# Substitutions in a minibinder against a Cyanobium RodZ domain-containing protein

The target was a RodZ domain-containing protein from Cyanobium.

Target sequence: MLGLPQLLSRRSLPVVDRSPVPTVGQRPLPAILATLRLEARGGQSWVRVERLEGEKVLDTILEPGQSRELALGSGLKIRSGRPDLLYVAVGTSRPQPIGGVSDLDWYEFRP

Starting binder sequence: SSESDYEKMFKVIMIAGEVQMKFGHKKVEEFLDAVLEIAKKIMQAGKSFEVFKNKVKQNLNALKAQSKGDPKLEEAVEILEDRMEEVFNQ

A model of the two together, with the target as the first chain:
């Protein structure tokens, strides 16, 4: 009997390095090497990205269809003026809006 | 707030973001942060664009006062005033 806790906690555990689809002859990259992709869809979005330690990485306006790829590293926090139009994907995940129209707070992304 | 009110708030946020991108000034960054916080609270409370506008104007007036003696910030404030007034008068 395996005594694994059924709780894979939401306490910022790294999820990406447990990719379910390993390629033949290659290993999935560790989660700390994963990328985070930002893309504005449907309209402009002001976006600010900082490392969790405080360094500003990006402070710009993305035009519709523009994207940026960032190393996730030890973690990023992201804030948008149009959270409903800013699409985010970590690693190979499907891009999703970072939030709804009123989600104007920082969002953290950790390995 | 209404869908039209949200659109006006987004325009104001975008103006602040554009000015911050152009000038990269710490006081403009702080002003943009304030605008975002005001917008969040107004949207969550279901309040009108008029309430949002009055609070933003108060913050913009404070920023203008802080700009005295700083030509870069004075130019940024002039742009903020001109562009935001267009939205405020819609």
């Amino acid at each position: 009997m395996l005594g694994l806790p059924q709780l894979l906690s939401r306490r910022s555990l790294p999820v990406v390095d447990r990719s379910p689809v390993p390629t033949v002859g290659q290993r999935p990259l560790p989660a700390i090497l994963a990328t985070l992709r930002l893309e504005a869809r449907g309209g402009q979005s002001w976006v600010r990205v900082e490392r969790l330690e405080g360094e500003k990485v990006l402070d710009t306006i993305l035009e519709p269809g523009q994207s940026r790829e960032l190393a996730l590293g030890s973690g990023l926090k992201i804030r948008s003026g149009r959270p409903d139009l800013l699409y985010v994907a970590v690693g190979t995940s499907r891009p999703q809006p970072i939030g709804g129209v009123s989600d104007l707070d920082w969002y953290e992304f950790r390995p | 707030s209404s869908e039209s009110d949200y659109e006006k708030m987004f325009k104001v946020i975008m103006i602040a973001g554009e000015v911050q991108m152009k000038f990269g000034h710490k006081k403009v960054e702080e002003f943009l942060d304030a605008v975002l916080e005001i917008a969040k609270k107004i949207m969550q409370a279901g309040k009108s664009f008029e309430v949002f506008k009055n609070k933003v104007k108060q913050n913009l007036n404070a920023l203008k006062a802080q700009s005295k003696g700083d030509p870069k910030l004075e130019e940024a404030v002039e742009i903020l005033e001109d562009r935001m007034e267009e939205v405020f008068n819609q």

All structures and outcomes below were predicted by computation, and none was measured in an assay.

Round 1. Introduced into the starting design, E18D was predicted to loosen binding. E18, in the binder's first helix, had rested against target I61, whereas the aspartate hardly reached it. Since the charge was unchanged, the shorter side chain was the likely cause. The starting design remained the current lead.

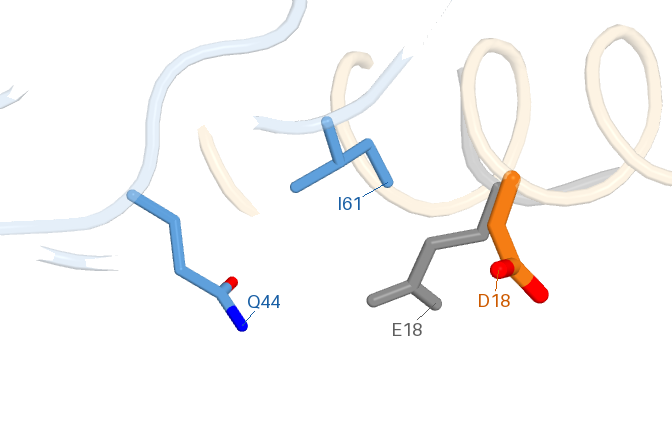
E18D near target Q44 and I61, with the old side chain in gray, the new one in orange and target residues in blue. Dashes in these pictures mark polar contacts in a single prediction; a bond that most other predictions lack is treated as absent in the text.

Round 2. The binder with F10S/M21Q/K68I was predicted to outbind the current lead and replaced it. In the first helix, S10 kept the contact with target R82 but lost V101, while Q21 exchanged packing against target T60 and I61 for a hydrogen bond to T60. Loop position 68 made no lasting contact in either form, and binder M43 gained one with target L104. No single substitution could be credited.

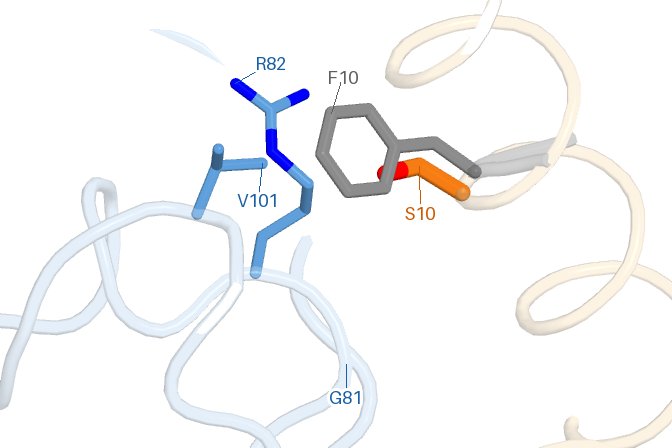
F10S beside target G81, R82 and V101.

Round 3. The prediction for E29L/L32R/M43Y was, in short, far worse. In the second helix, E29 had formed salt bridges with target R48 and K56, L32 had lain against W46, and M43 against S102 and L104. The variant could not be placed reliably on the target. Removing an acid and altering two hydrophobic contacts could each have contributed.

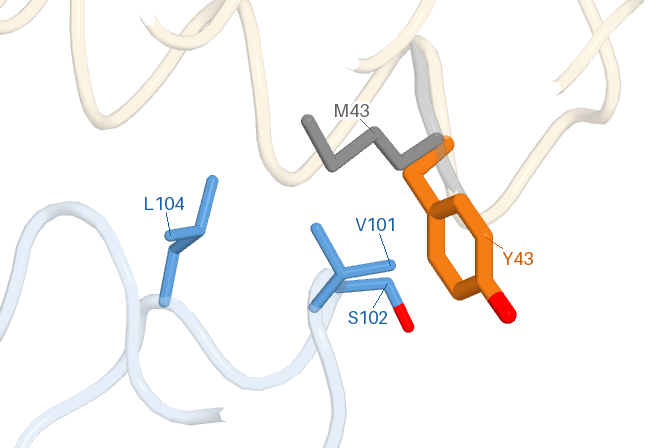
M43Y superimposed on the earlier design's pose, with target V101, S102 and L104.

Round 4. Q44R produced an increase in predicted binding and was carried forward. The binder's Q44, in the second helix, had made no persistent contact, but arginine formed salt bridges with target D103 and D105. A long, positively charged side chain appeared to complement this acidic loop.

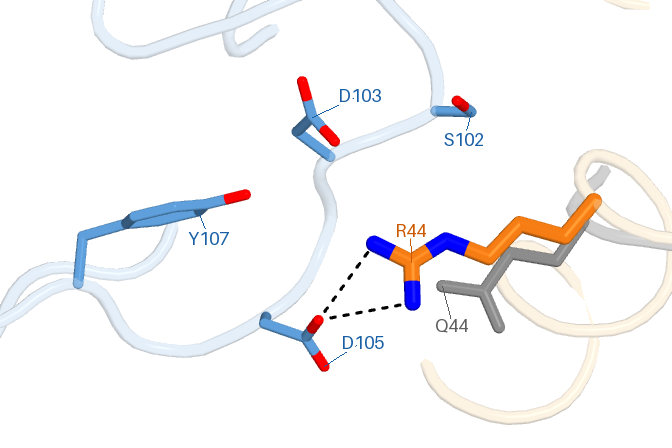
Binder Q44R with target S102, D103, D105 and Y107.

Round 5. L32Y greatly destabilized the modelled complex. Leucine had packed against target W46, and with tyrosine no dependable binding arrangement emerged. The space beside the tryptophan probably could not accommodate a larger, rigid ring carrying a hydroxyl group.

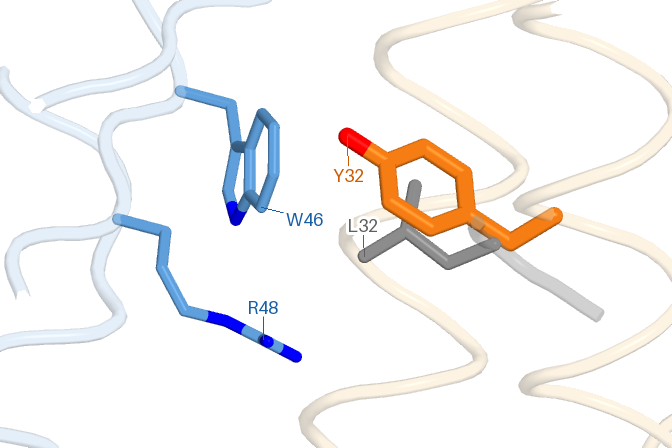
L32Y next to target W46 and R48.

Round 6. With D33Q, the computed interface was far worse than that of the current lead. D33, in the second helix, had formed a salt bridge with target R48, and the variant's position was uncertain. This suggested a need for negative charge here, although glutamine's extra length may also have mattered.

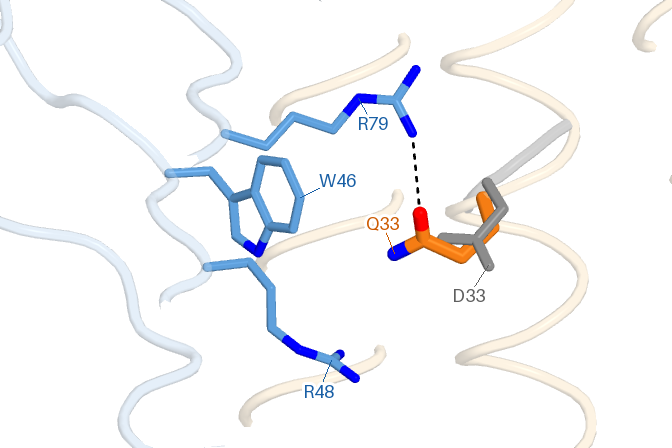
D33Q among target W46, R48 and R79.

Round 7. Q20E/L36D/M43I was predicted to weaken binding severely. Binder Q20 had only grazed target K56 and D59, whereas L36 had packed against W46 and R79, and M43 against S102 and L104. No reliable complex was obtained. Placing a charge against the tryptophan was a plausible cost, but L36D was not tested alone.

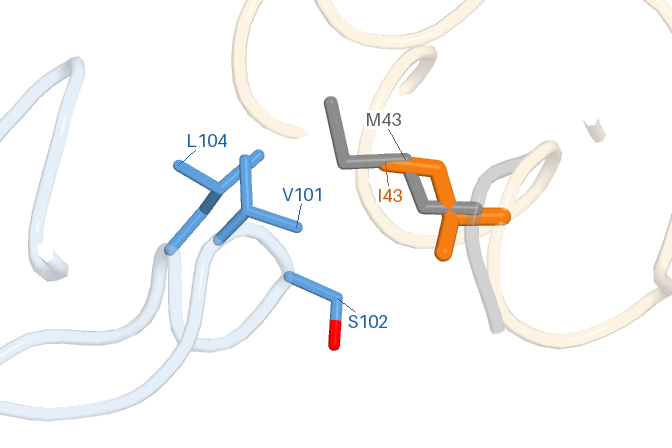
M43I overlaid on the earlier design's pose, near target V101, S102 and L104.

Round 8. The binder with E37P/A39P fell far short of the current lead in predicted binding. E37 had paired with target R79, and A39 had lightly brushed L104. The variant had no well-defined placement. Proline lacks the backbone amide hydrogen that helices rely on, so two of them probably distorted the second helix.

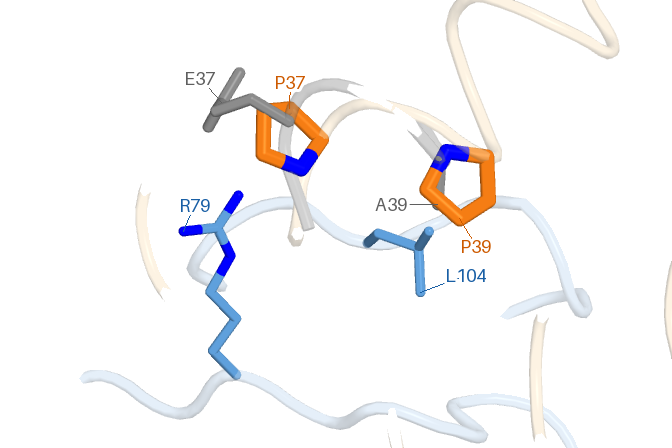
E37P/A39P laid over the earlier design's pose, with target R79 and L104.

Round 9. The computed verdict on L32Y/E37Q was much worse. The original residues had packed against target W46 and formed a salt bridge with R79, respectively, and the new contacts could not be established. L32Y had been enough for a large loss in round 5, so this round said little about E37Q.

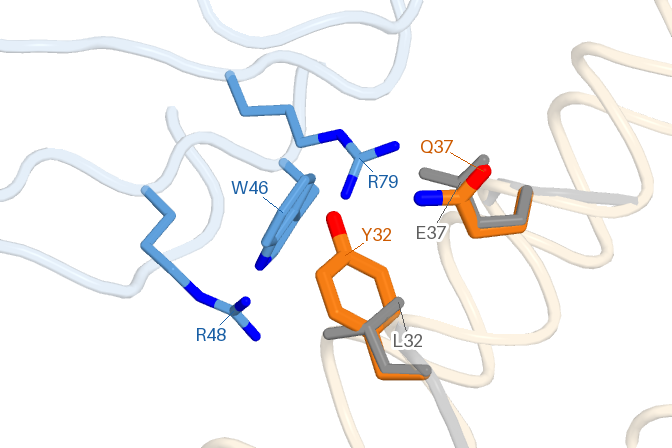
L32Y/E37Q mapped onto the earlier design's pose, beside target W46, R48 and R79.

Round 10. M14L/L36H brought essentially no change in predicted binding and was not adopted. In the first helix, L14 touched target Q44 and I61 as methionine had. H36 retained the packing against target W46 and R79 and added both packing and a backbone hydrogen bond with L104, while binder D33 gained a salt bridge to R79. The cost of burying a more polar side chain may have offset these additions.

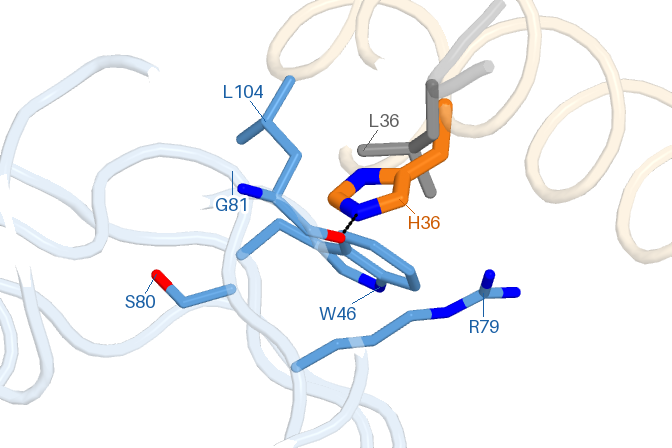
L36H with target W46, R79, S80, G81 and L104.

Round 11. L32F/L36A/E37D was expected to destabilize the complex substantially. Both leucines had contacted target W46, and L36 and E37 had contacted R79. The variant's binding geometry was unresolved. The result was consistent with an aromatic ring fitting poorly at position 32, but shortening the other two side chains could equally have explained it.

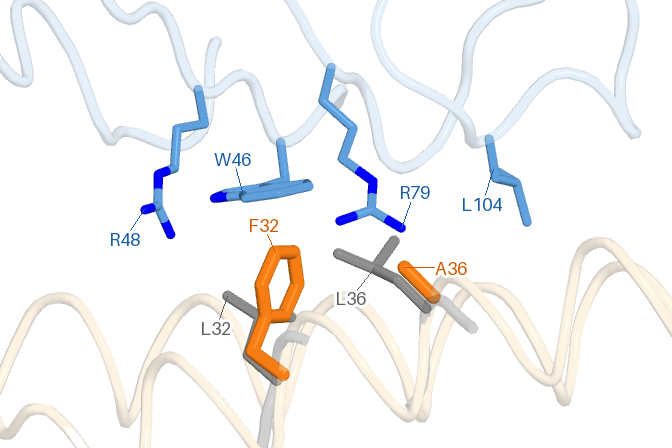
L32F/L36A near target W46, R48, R79 and L104.

Round 12. R44W gave a predicted interface far poorer than the current lead's. The salt bridges to target D103 and D105 disappeared, and tryptophan found no consistent contact in their place. Together with round 4, this indicated that the acidic loop favored positive charge and that bulk could not substitute for it.

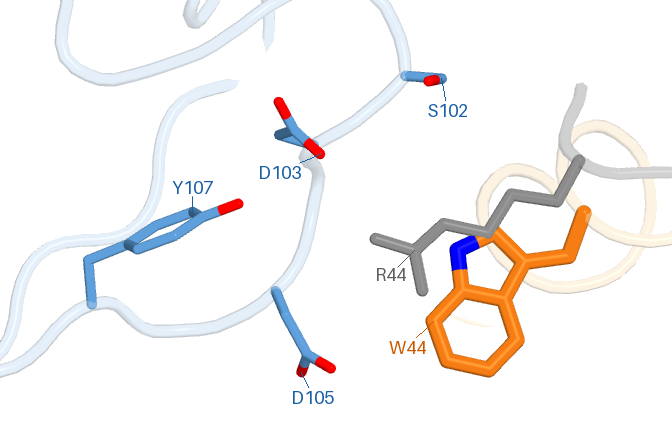
Binder R44W with target S102, D103, D105 and Y107.

Round 13. Built into the current lead, Q21R/E29L/R44T sharply weakened modelled binding. R21 preserved the hydrogen bond to target T60, but L29 lost the salt bridge to K56, and T44 merely skimmed S102 instead of pairing with D103 and D105. Binder D33 switched from target R48 to R79, and binder E37 approached the like-charged D105. The salt bridges lost at positions 29 and 44 offered the simplest explanation.

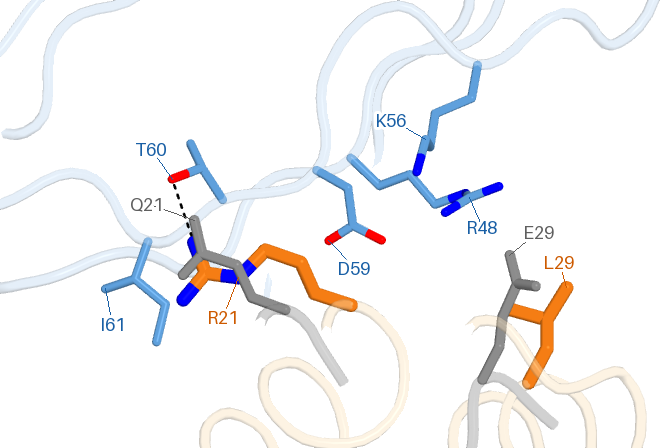
Q21R/E29L with target R48, K56, D59, T60 and I61.

Round 14. The binder with E29R/M43L was predicted to underperform the current lead by a wide margin. R29 gave up the salt bridge to target K56 and sat near the positively charged R48, which lost its pairing with binder D33. L43 kept target S102 but lost L104. Binder Y6 gained hydrogen bonds to target R82 and D84, apparently too little to compensate for the repulsion and lost contacts.

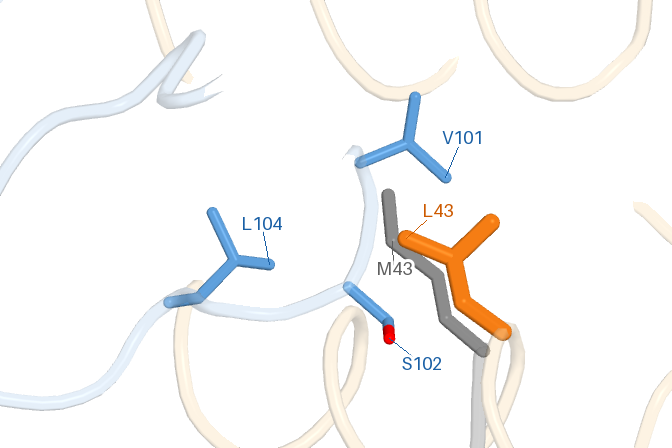
M43L beside target V101, S102 and L104.

Round 15. Put briefly, Q21E/L36K was predicted to be far worse. Q21 had hydrogen-bonded to target T60 and L36 had lain against W46 and R79, but the variant yielded no trustworthy arrangement. Either new charge might have been repelled, the glutamate by target D59 or the lysine by R79.

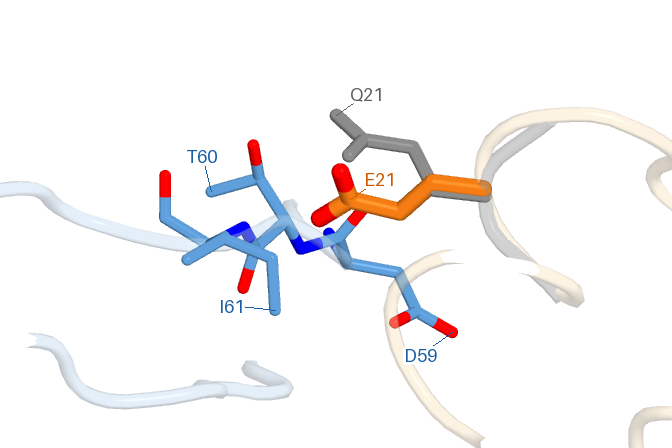
Q21E superimposed on the earlier design's pose, with target D59, T60 and I61.

Round 16. Q21Y strongly destabilized the predicted complex. Tyrosine packed against target T60 but did not keep glutamine's hydrogen bond. That difference did not readily account for so large a loss, and a bulky, rigid ring may have fitted this target strand less well than a flexible chain.

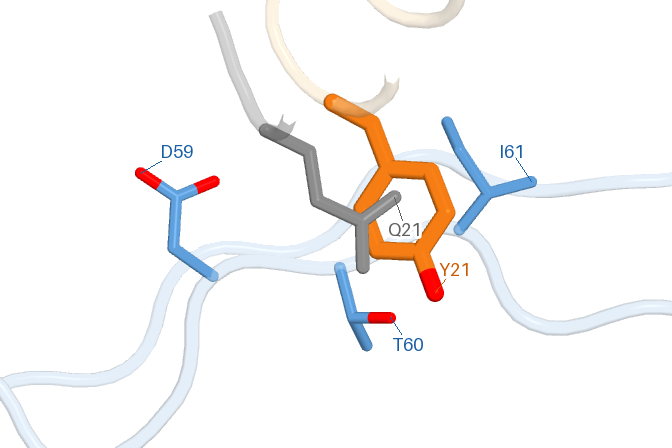
Q21Y alongside target D59, T60 and I61.

Round 17. With E29A, the modelled interface was worse than that of the current lead. Glutamate had formed a salt bridge with target K56, whereas alanine made only marginal contact with R48. Binder M14 also lost its packing against target I61. The acid therefore seemed useful on balance, despite lying near target D59.

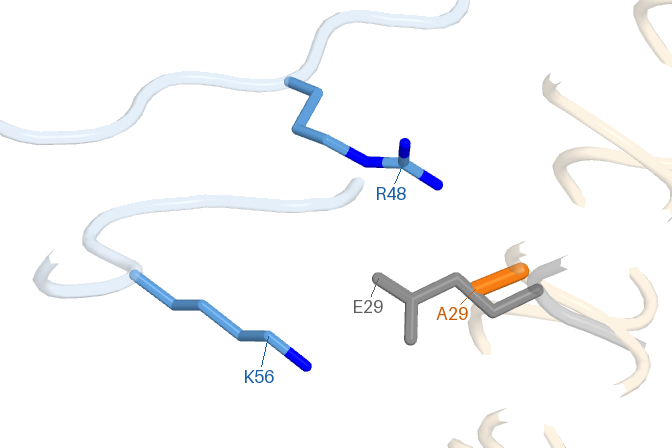
E29A near target R48 and K56.

Round 18. M14K/E29Q/K40R was predicted to loosen binding greatly. M14 had packed against target Q44 and I61, E29 had paired with K56, and K40 had lain along L104 while forming a salt bridge with D105. The variant could not be positioned with confidence. Charging a packing residue and neutralizing E29 were plausible costs, and the effect of K40R could not be separated from them.

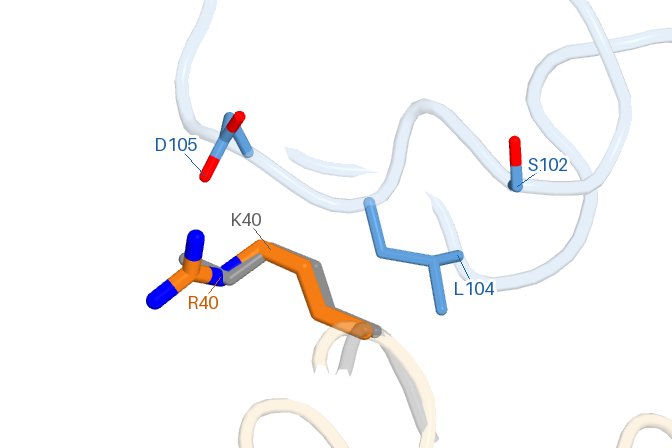
K40R overlaid on the earlier design's pose, with target S102, L104 and D105.

Round 19. The binder with Y6V/Q21M surpassed the current lead in predicted binding and was adopted. In the first helix, V6 contacted target R82 as well as V101, and the restored M21 traded the T60 hydrogen bond for packing across D59, T60 and I61. Binder E7 gained a salt bridge with target R82, D33 shifted from R48 to R79, E29 left K56 and D59, and E37 neared the like-charged D105. Broader packing may have helped, but neither substitution was isolated.

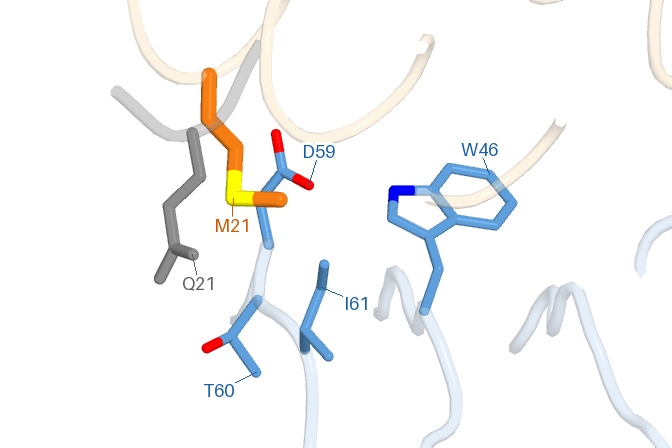
Q21M with target W46, D59, T60 and I61.

The round 19 design was the best overall and was predicted to bind far better than the start, with a confidently modelled interface. It carried Y6V/F10S/Q44R/K68I, position 21 having returned to methionine.

Final binder sequence: SSESDVEKMSKVIMIAGEVQMKFGHKKVEEFLDAVLEIAKKIMRAGKSFEVFKNKVKQNLNALKAQSIGDPKLEEAVEILEDRMEEVFNQ

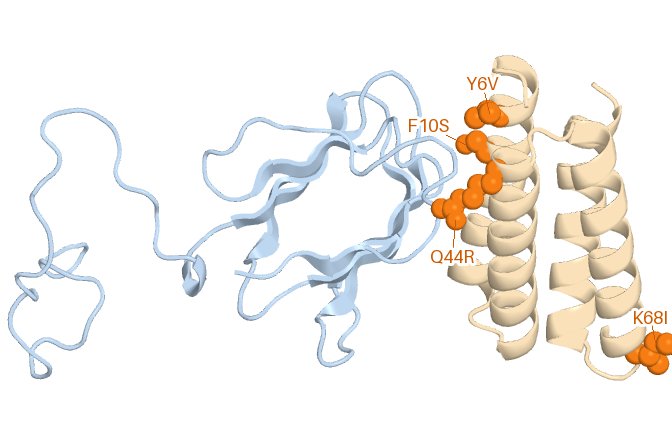
The final complex, with the target in pale blue, the binder in pale orange and side chains that differ from the start as orange spheres.

Overall, the predictions favored a hydrophobic center flanked by complementary charges. On the binder's second helix, L32 and L36 covered target W46. Position 32 preferred leucine to tyrosine, while position 36 accepted histidine alongside M14L. Acids at binder positions 29 and 33 suited the target's basic patch of R48, K56 and R79. The target loop from V101 to D105 was met by binder K40, M43 and R44, with the clearest evidence for R44, which in the final model paired with D103 and hydrogen-bonded to S102.

On the first helix, the favored design placed the long, flexible M14, E18 and M21 against target I61, and the small V6 and S10 and acidic E7 around target R82. The predictions argued against shortening binder E18, placing tyrosine at 21 or 32, and removing the charge at 29, 33 or 44. Prolines in the second helix and charged residues at 14, 32 or 36 were also disfavored, although these were seen only in combined substitutions.